# Designing a minibinder against a DUF4037 domain-containing protein

The target was a DUF4037 domain-containing protein from Actinomycetes.

Target sequence: MDRGTDVPDDAATGIPLSRAFFDDVVAPLLSASLPRLRFGAGRLGTGSDVLGFDDDVSRDHDWGLRLSLFVPADAVGDVSALLDDDLPDTFRGLPTRFAFTGESLVRHHVEVTSVREFAVARLGFDPRDGIDVHDWLSVSGQAALEVTAGAVFADPTGELGAVRRALAWYPDDLWRYVLASDWERIAQELPLMARAAEVGDDIGARIIAARLSQIAMHLAFLLERTWPPYAKWFGSAFACLPNAGPVGGSIAAVLDARNLATRHRGLDDALQFLLDRQNALGLTSVETALVPFWDRPHLHPDPAIATRLLEGIADPEVRRLPRGRGSIEQRTDNVAVLTDPAARRASVRDPD

Starting binder sequence: GETKSLTYIVNAGEADFVTGFLKNMISDSDDDPVEITDGTDDDGNPVRDLRITTKRDVFDIKMVFEKVDPDDDFLRRANVTITKN

A model of the two together, with the target as the first chain:
């Protein structure tokens, strides 16, 4: 079986392959042909390799020799022309030119760009210009990861590092707002799960339980200050969070449950662990996540949880944000919106 | 009746958001009668009086929406007093 056996297994996959491609092919070609050019490079953007889930079996669509090359905007044309002409046909048994899924054009996938253009293409703005409140809310976790994940191979101007640092995580007031939004979403959905079960709608109850589970997992990402990837990798990335074990076990129990009481216990356990993490971060000091209300049959999030988060917000622009709406990925799971920076930015500015 | 107190943080004009949370906690059914009266208190704070009638009980609720910061008209603390009858 001959599958490129001249390359060590580690060097044949993911980020190490992209680094080898940059080091052995692209960087020497640029240095020889454009010796005064200062260029950055990395494996960033889309891909299972960027997210850290790349192997021979689980490779994403559009896998291959991919690299982002960062040059001054006025050099993009010259560098692109050089690579179009001079890239070798293969590297370590792999083609340098191939077609992405849904495209007929066979081309190389060294993305030649400026740092500004790279950021604008994924976010709709350059984070170095400052990030206003609505632009923060327009950032999906996946878009943030396309900029902040992966690996940087070269950054001689420091420009790429500056963009990545600016987008590392929410400002504290916005972090409080999106955390509160997840608790408010749970408060709205949790009673509905019970009501579906009480009228014998098991399908409906299970769908609501799955949404509640997804919200709890999203809250785990927020509490770990970690951007969540899009749906395909959401569960895999959740499993990599430092405290995923207890929450994951409880969520598995919710999703496997055949009755309401077991689903409630699973959600109660997951949310209590998450509240304990939130308290440990100093954001709240609320003892119990789900509390009874008199003799009513169902538990609900303690209103103090969201109250304490929101009371900590000082920025008047964040204070003006509508309650319960959150960031773009808390407002919609529509792929056409989430993958389009202009649509995300428009959506958060005209909420309803 | 016995009383309980809750606090929510909302924007000015988001009384319906709090009402939705309270209905979700209290109602037996979506068809349970809900009566709403809006007004102001002696200090000029918006007030909502809410009555939810369930199968066994009547819940009378008063919500008072106080400013969190006197210089900010948007963020309100909703002080909620609930009486079960």
């Amino acid at each position: 079986m001959d599958r490129g056996t001249d390359v060590p297994d580690d060097a044949a996959t993911g980020i190490p392959l992209s680094r080898a491609f940059f080091d052995d092919v692209v960087a020497p070609l640029l240095s020889a042909s454009l010796p005064r050019l200062r260029f950055g490079a990395g494996r960033l953007g889309t891909g299972s390799d960027v997210l850290g889930f790349d192997d021979d079996v689980s490779r994403d669509h559009d896998w291959g020799l991919r690299l982002s090359l960062f040059v001054p905007a006025d050099a993009v044309g010259d560098v692109s022309a050089l690579l179009d002409d001079d890239l070798p046909d293969t590297f370590r048994g792999l083609p340098t030119r191939f077609a992405f899924t849904g495209e007929s054009l066979v081309r190389h996938h060294v993305e030649v760009t400026s740092v500004r253009e790279f950021a604008v293409a994924r976010l709709g703005f350059d984070p170095r210009d400052g990030i206003d409140v609505h632009d923060w809310l327009s950032v999906s976790g996946q878009a943030a990861l396309e900029v902040t994940a992966g690996a940087v191979f070269a950054d001689p101007t420091g420009e790429l590092g500056a963009v990545r640092r600016a987008l590392a995580w929410y400002p504290d007031d916005l972090w409080r707002y999106v955390l509160a939004s997840d608790w408010e979403r749970i408060a709205q959905e949790l009673p509905l799960m019970a009501r579906a079960a009480e009228v014998g709608d098991d399908i409906g109850a299970r769908i609501i339980a799955a949404r509640l589970s997804q919200i709890a997992m999203h809250l785990a990402f927020l509490l770990e200050r970690t951007w969540p990837p899009y749906a395909k990798w959401f569960g895999s990335a959740f499993a990599c969070l430092p405290n995923a074990g207890p929450v994951g076990g409880s969520i598995a129990a919710v999703l496997d449950a055949r009755n309401l009481a077991t689903r409630h216990r699973g959600l109660d356990d997951a949310l209590q662990f998450l509240l304990d993490r939130q308290n440990a971060l100093g954001l709240t000091s609320v003892e119990t996540a789900l509390v009874p209300f008199w003799d009513r049959p169902h538990l609900h999030p303690d209103p103090a949880i969201a109250t304490r988060l929101l009371e900590g917000i000082a920025d008047p622009e964040v204070r003006r944000l509508p309650r319960g709406r959150g960031s773009i990925e808390q407002r919609t799971d529509n792929v056409a919106v989430l993958t389009d920076p202009a649509a995300r930015r428009a959506s958060v500015r005209d909420p309803d | 009746g016995e009383t309980k107190s809750l606090t929510y943080i909302v924007n000015a004009g988001e009384a319906d958001f709090v009402t939705g949370f309270l209905k979700n906690m209290i109602s037996d059914s979506d068809d349970d009668p809900v009566e709403i009266t809006d007004g102001t208190d002696d200090d000029g704070n918006p007030v909502r009086d809410l009555r939810i009638t369930t199968k066994r009980d009547v819940f009378d609720i008063k919500m008072v929406f106080e400013k969190v910061d006197p210089d900010d008209d948007f963020l309100r603390r909703a002080n909620v007093t609930i009486t079960k009858n």

All structures and binding effects described here were inferred by computation rather than observed in experiments.

## Binder loops near the target's Arg320 and Arg323

The first trial combined two loop substitutions, E14Y and F74W. The binder's Glu14 had touched the target's Arg323 and hydrogen-bonded to its backbone, while Phe74 lay against the target's Arg320. The predicted consequence was greatly weakened binding, so the starting design remained the template, the best design so far and the base for each new trial. The variant could not be placed reliably on the target, leaving no contacts to interpret and no way to separate the two substitutions.

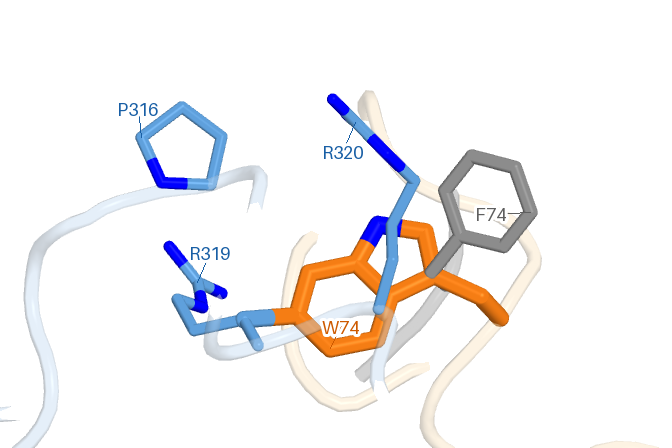
F74W near the target's Pro316, Arg319 and Arg320, with the old side chain gray, the new one orange and target residues blue. Each close-up shows one of several predicted models, with close polar atoms joined by dashes; the text counts only contacts that most of the models share.

Trial 2 made L75F in a binder loop, where Leu75 had rested against the target's Arg319. This rendered the binder stickier toward the target in the prediction, and the variant became the template. Phe75 kept the Arg319 contact and also reached the target's Leu310, although the binder's Asn24 lost a hydrogen bond to the target's Arg195. A broad, flat ring probably covered the nonpolar stem of the arginine and the surface beside it better than leucine had.

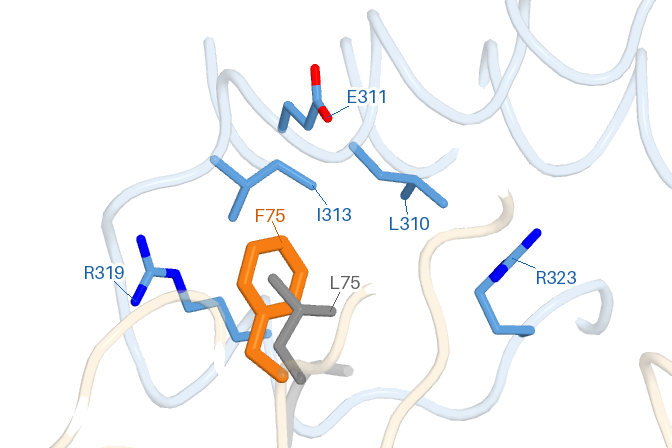
L75F with the target's Leu310, Glu311, Ile313, Arg319 and Arg323.

## The binder's first strand and helix

Trial 3 examined T7L in the first strand, where the backbone of the binder's Thr7 hydrogen-bonded to the target's Thr307. Predicted binding was essentially unaffected, and the template stayed. Leu7 kept that bond and added side-chain contact with Thr307. A backbone bond does not require a particular side chain, which may explain the tolerance.

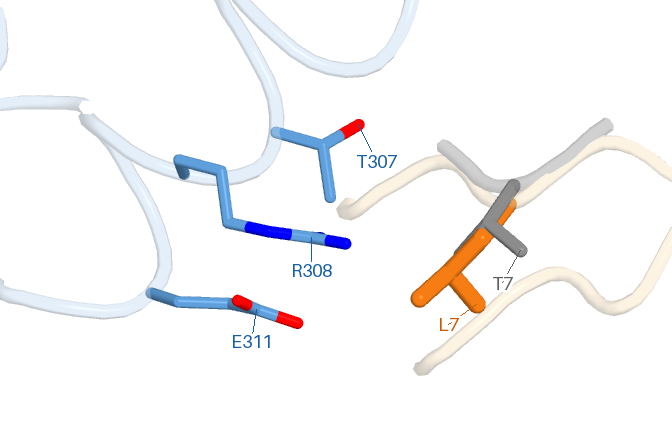
T7L beside the target's Thr307, Arg308 and Glu311.

Trial 4 made F17Q in the binder's helix, replacing a ring that touched the target's Glu184, Arg323 and Gly324. The variant was computed to bind about as well as the template and was not kept. Gln17 still touched Arg323 and hydrogen-bonded to its backbone, but left the other partners. Losses elsewhere included the salt bridge from the binder's Asp30 to the target's Arg195. In such polar surroundings, a hydrogen bond may have made up for the missing ring.

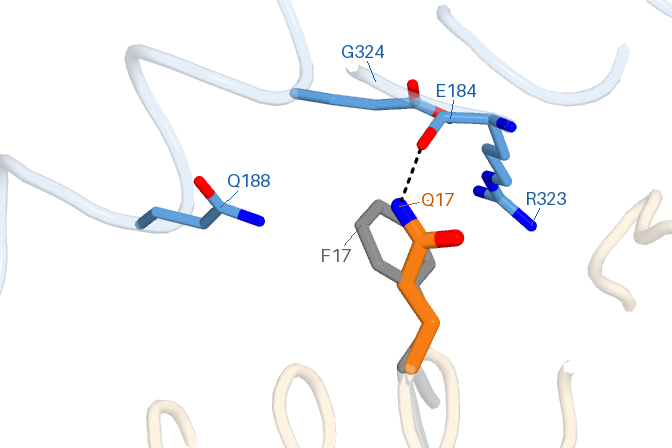
F17Q with the target's Glu184, Gln188, Arg323 and Gly324.

Trial 5 returned to the first strand with Y8H, where the binder's Tyr8 lay against the target's Pro303. Taken on its own, this substitution appeared to disfavor predicted binding strongly, and it was dropped. His8 still met Pro303, but the binder lost the Thr7 backbone bond to the target's Thr307, the Ile9 contact with Leu310 and the Phe21 contact with Glu184. Aromatic rings stack well on proline, and the larger tyrosine may have helped seat the whole strand.

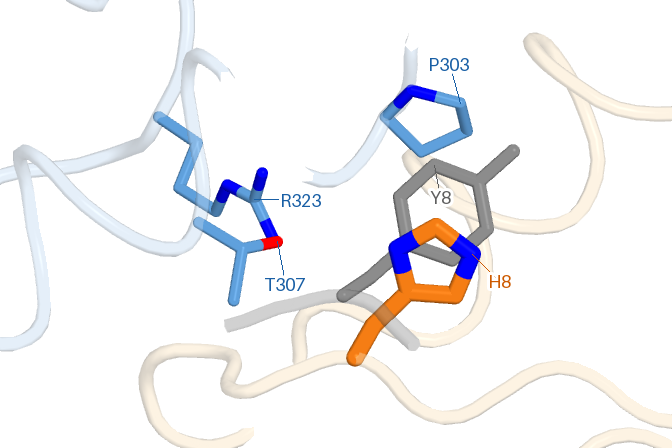
Y8H near the target's Pro303, Thr307 and Arg323.

Trial 6 made F21L in the binder's helix, where Phe21 touched the target's Glu184, Ala187 and Gln188. The computed consequence was strengthened binding, and this variant became the template, now carrying L75F and F21L. Leu21 only grazed Ala187 and Gln188, so the contacts did not explain the gain. One possibility is that a smaller hydrophobic side chain sat more comfortably against the target's helix.

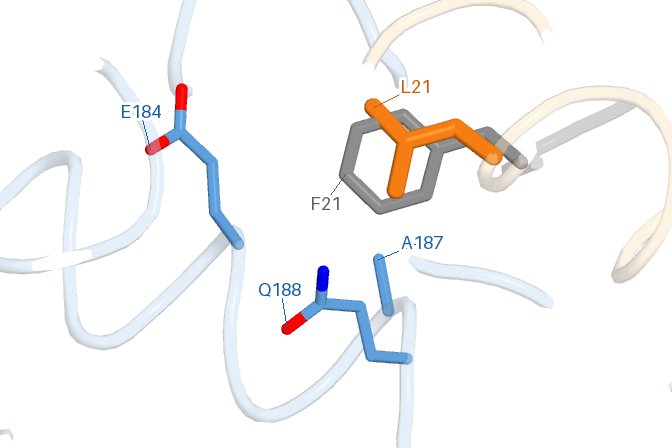
F21L facing the target's Glu184, Ala187 and Gln188.

## The loop around binder position 75 and the first strand

Trial 7 paired F74D with F75R. In the template, the binder's Phe74 touched the target's Arg320, and Phe75 touched Arg319. The pair left the binder less sticky toward the target in the model and was set aside. Asp74 made only faint contact with Arg320. Arg75 hydrogen-bonded to the backbone of the target's Leu310, Glu311 and Ile313, but brought its positive charge close to Arg319. Repulsion and the loss of a ring may have outweighed the new bonds, though this trial alone could not assign the cost.

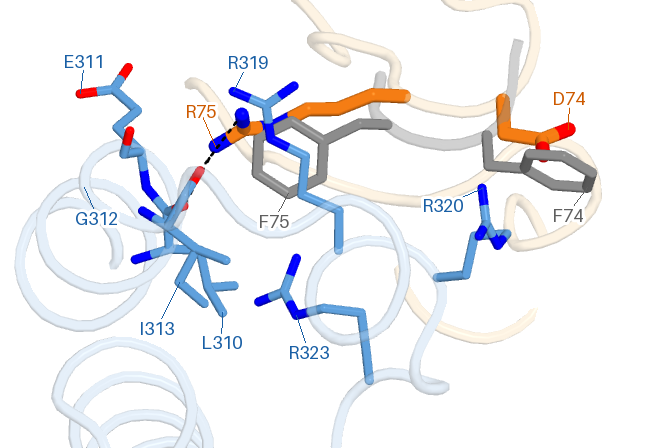
F75R and F74D with the target's Leu310, Glu311, Ile313, Arg319 and Arg320.

Trial 8 examined F75E, putting the opposite charge where the binder's Phe75 met the target's Arg319. Predicted binding was sharply diminished, and the template kept its phenylalanine. Glu75 touched Arg319 and formed a salt bridge with it, but the binder's Asp72 lost its own bridge to that arginine. The substitution thus seemed to trade one ion pair for another while giving up nonpolar cover.

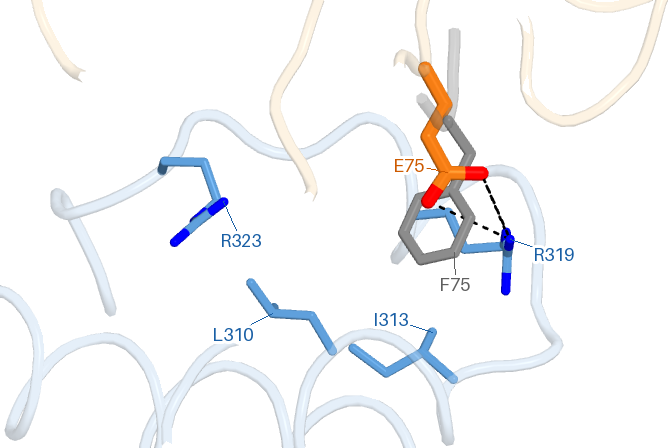
F75E among the target's Leu310, Ile313, Arg319 and Arg323.

Trial 9 combined E2T and K4V at the start of the first strand. The binder's Glu2 touched and hydrogen-bonded to the target's Trp294, while Lys4 lay along Phe293 and Trp294. The variant was predicted to be a weaker binder than the template and was discarded. Thr2 scarcely reached Trp294 and lost the hydrogen bond, and Val4 touched only Trp294. Long side chains can wrap aromatic rings even when their tips are charged, so lost reach was a plausible cause, at either position or both.

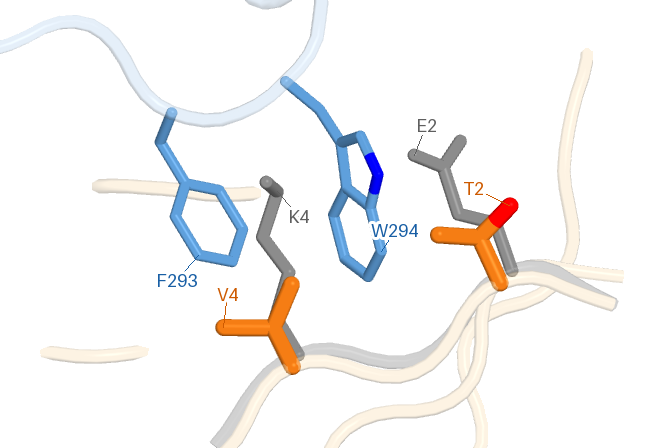
K4V and E2T beside the target's Phe293 and Trp294.

Trial 10 made I9E farther along that strand. The binder's Ile9 nestled against the target's Leu310 and Glu311, and its backbone hydrogen-bonded to Arg323. By itself, the substitution appeared highly unfavorable for modelled binding and was not retained. Glu9 kept the backbone bond and formed a salt bridge with the target's Arg319, but it left Leu310 and placed a negative charge near Glu311. The binder's Asp72 again lost its bridge to Arg319. The site probably needed hydrophobic contact more than a new ion pair.

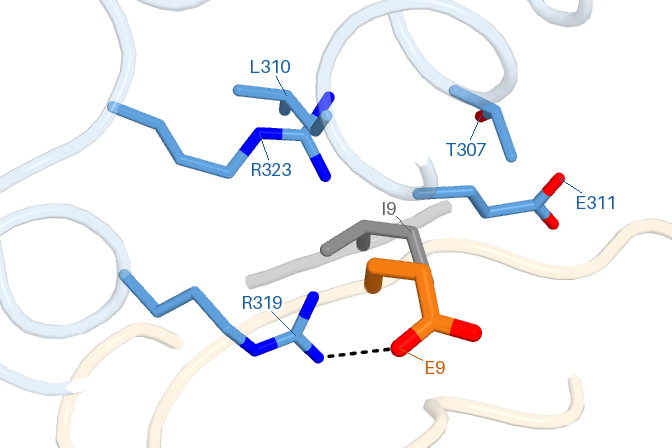
I9E with the target's Thr307, Leu310, Glu311, Arg319 and Arg323.

Trial 11 tested F74D alone, removing the binder ring that lay against the target's Arg320. The predicted consequence was preserved binding, and the template was unchanged. Asp74 only brushed Arg320, so the ring's contact seemed dispensable. This pointed to F75R as the likelier source of the loss in trial 7.

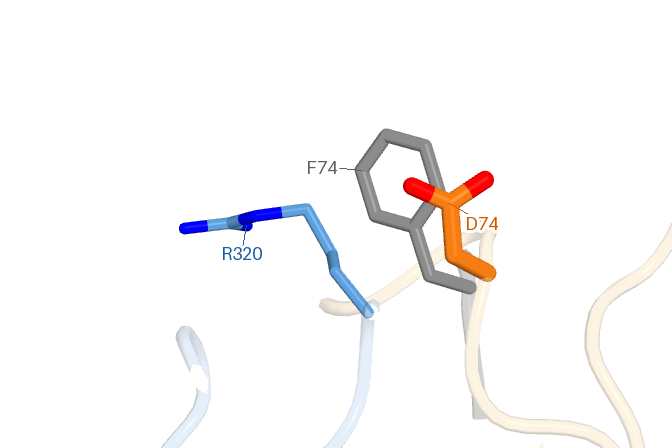
F74D next to the target's Arg320.

Trial 12 joined E2D to F75I. The binder's Glu2 touched and hydrogen-bonded to the target's Trp294, and Phe75 rested on Arg319. Together the substitutions rendered the binder less sticky in the prediction, and neither was carried forward. Asp2 and Ile75 kept the same partners, so the contacts offered no clear explanation. A preference for a ring at position 75 would fit the earlier trials, but the shorter side chain at position 2 could also have contributed.

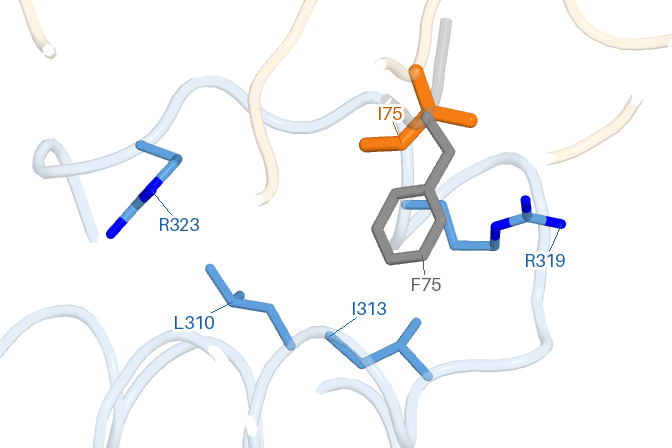
F75I near the target's Leu310, Ile313, Arg319 and Arg323.

Trial 13 examined Y8T, again replacing the binder tyrosine that lay on the target's Pro303. Computed binding was greatly diminished, and Tyr8 stayed. Thr8 left Pro303, instead touching the target's Arg323 and hydrogen-bonding to it and to Thr307. The binder's Lys4 also lost contact with the target's Phe293, and Phe17 with Gly324. Together with Y8H, this suggested that the site needed a large ring against the proline, for which extra hydrogen bonds were a poor replacement.

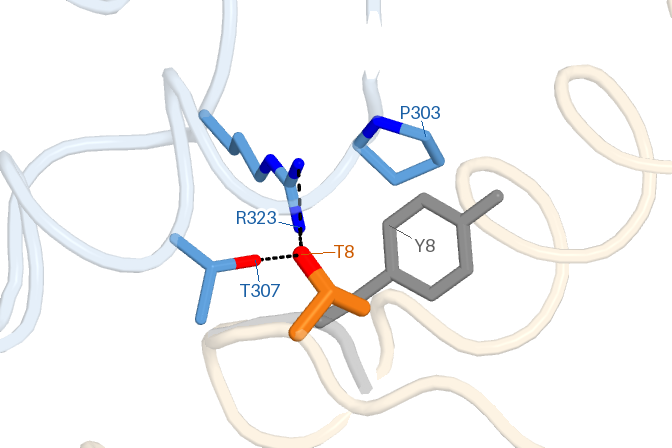
Y8T with the target's Pro303, Thr307 and Arg323.

## The binder's helix and the two ends of the interface

Trial 14 made F17H in the helix, where the binder's Phe17 touched the target's Glu184, Arg323 and Gly324. The variant was predicted to be no different from the template in binding and was not adopted. His17 stayed against Arg323 and hydrogen-bonded to Glu184. As with glutamine, a polar interaction seemed able to stand in for some of the phenylalanine's surface contact.

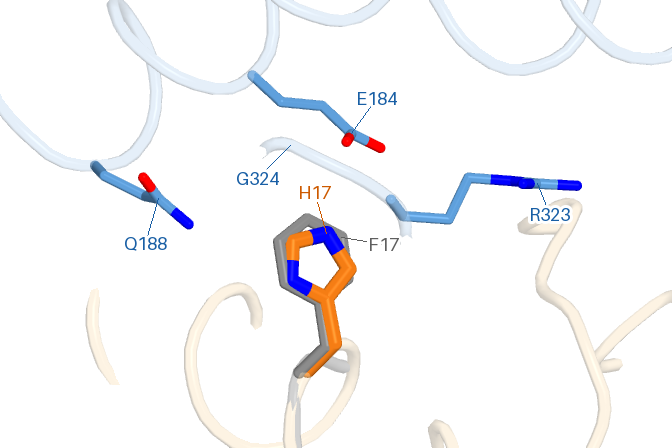
F17H among the target's Glu184, Gln188, Arg323 and Gly324.

Trial 15 made R56K in a binder loop. Arg56 had formed a salt bridge with the target's Asp295 in the starting design, but only skimmed it in the template. Taken alone, the substitution appeared binding-neutral in the model, and the template stood. Lys56 had no consistent contact with the target, but there had probably been little to lose.

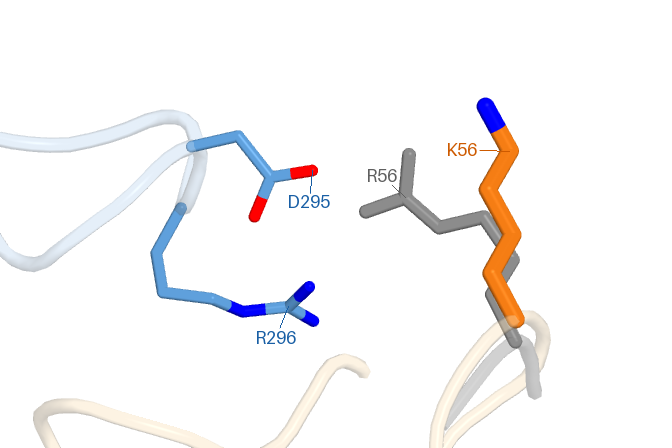
R56K near the target's Asp295 and Arg296.

Trial 16 combined M25S in the helix with K84V in the binder's last strand. Met25 touched the target's Phe293 and His300, while Lys84 lay along Trp294 and formed a salt bridge with Asp295. The expected consequence was weakened binding, and both were dropped. Ser25 kept only Phe293, and Val84 kept Trp294 without the salt bridge. The binder's Leu21 and Leu22 gained some target contact, but Lys4 lost the target's Phe293 and Ile9 lost its backbone bond to Arg323. Shortening either side chain could have caused the decline.

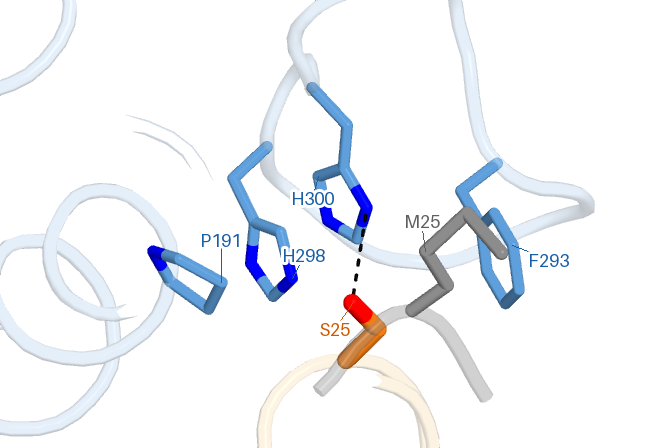
M25S with the target's Pro191, Phe293, His298 and His300.

Trial 17 paired V10A in the first strand with F74Y in the loop. The binder's Val10 made only slight contact with the target's Arg323, and Phe74 lay against Arg320. The pair rendered the binder stickier toward the target in the prediction, and the variant became the template. Ala10 remained marginal to the interface, whereas Tyr74 touched both Arg319 and Arg320 and hydrogen-bonded to the Arg320 backbone. The binder's Glu14 lost its bond to the Arg323 backbone. Tyrosine's added hydroxyl offered a plausible explanation for the gain, but neither substitution was tested alone.

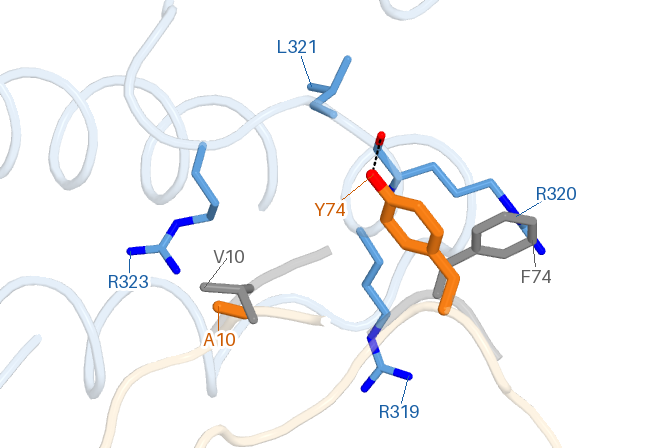
F74Y and V10A with the target's Arg319, Arg320, Leu321 and Arg323.

## What the target wants from a binder

The best design carried V10A, F21L, F74Y and L75F. It was predicted to bind far better than the starting design, with a confidently modelled interface.

Final binder sequence: GETKSLTYIANAGEADFVTGLLKNMISDSDDDPVEITDGTDDDGNPVRDLRITTKRDVFDIKMVFEKVDPDDDYFRRANVTITKN

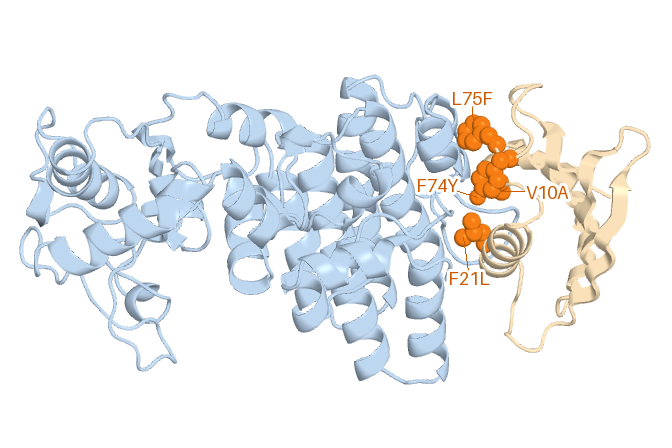
The final complex, with the target pale blue, the binder pale orange and side chains that differ from the start shown as orange spheres.

The predictions favored three anchors on the binder: tyrosine at position 8 against the target's Pro303, hydrophobic isoleucine at 9 against Leu310 and Glu311, and phenylalanine at 75 against Arg319. They also favored leucine over phenylalanine at binder position 21, near the target's Ala187, and tyrosine at 74 when accompanied by alanine at 10.

Around the target's Phe293 and Trp294, the models preferred keeping the binder's long Glu2, Lys4, Met25 and Lys84, though these were changed only in pairs. Binder positions 7, 17 and 56 tolerated the substitutions tried, without predicted benefit.

The predictions argued against shrinking Tyr8 or placing a charge at binder position 9 or 75. Although the target offered several arginines, new salt bridges and hydrogen bonds did not make up for losing those anchors.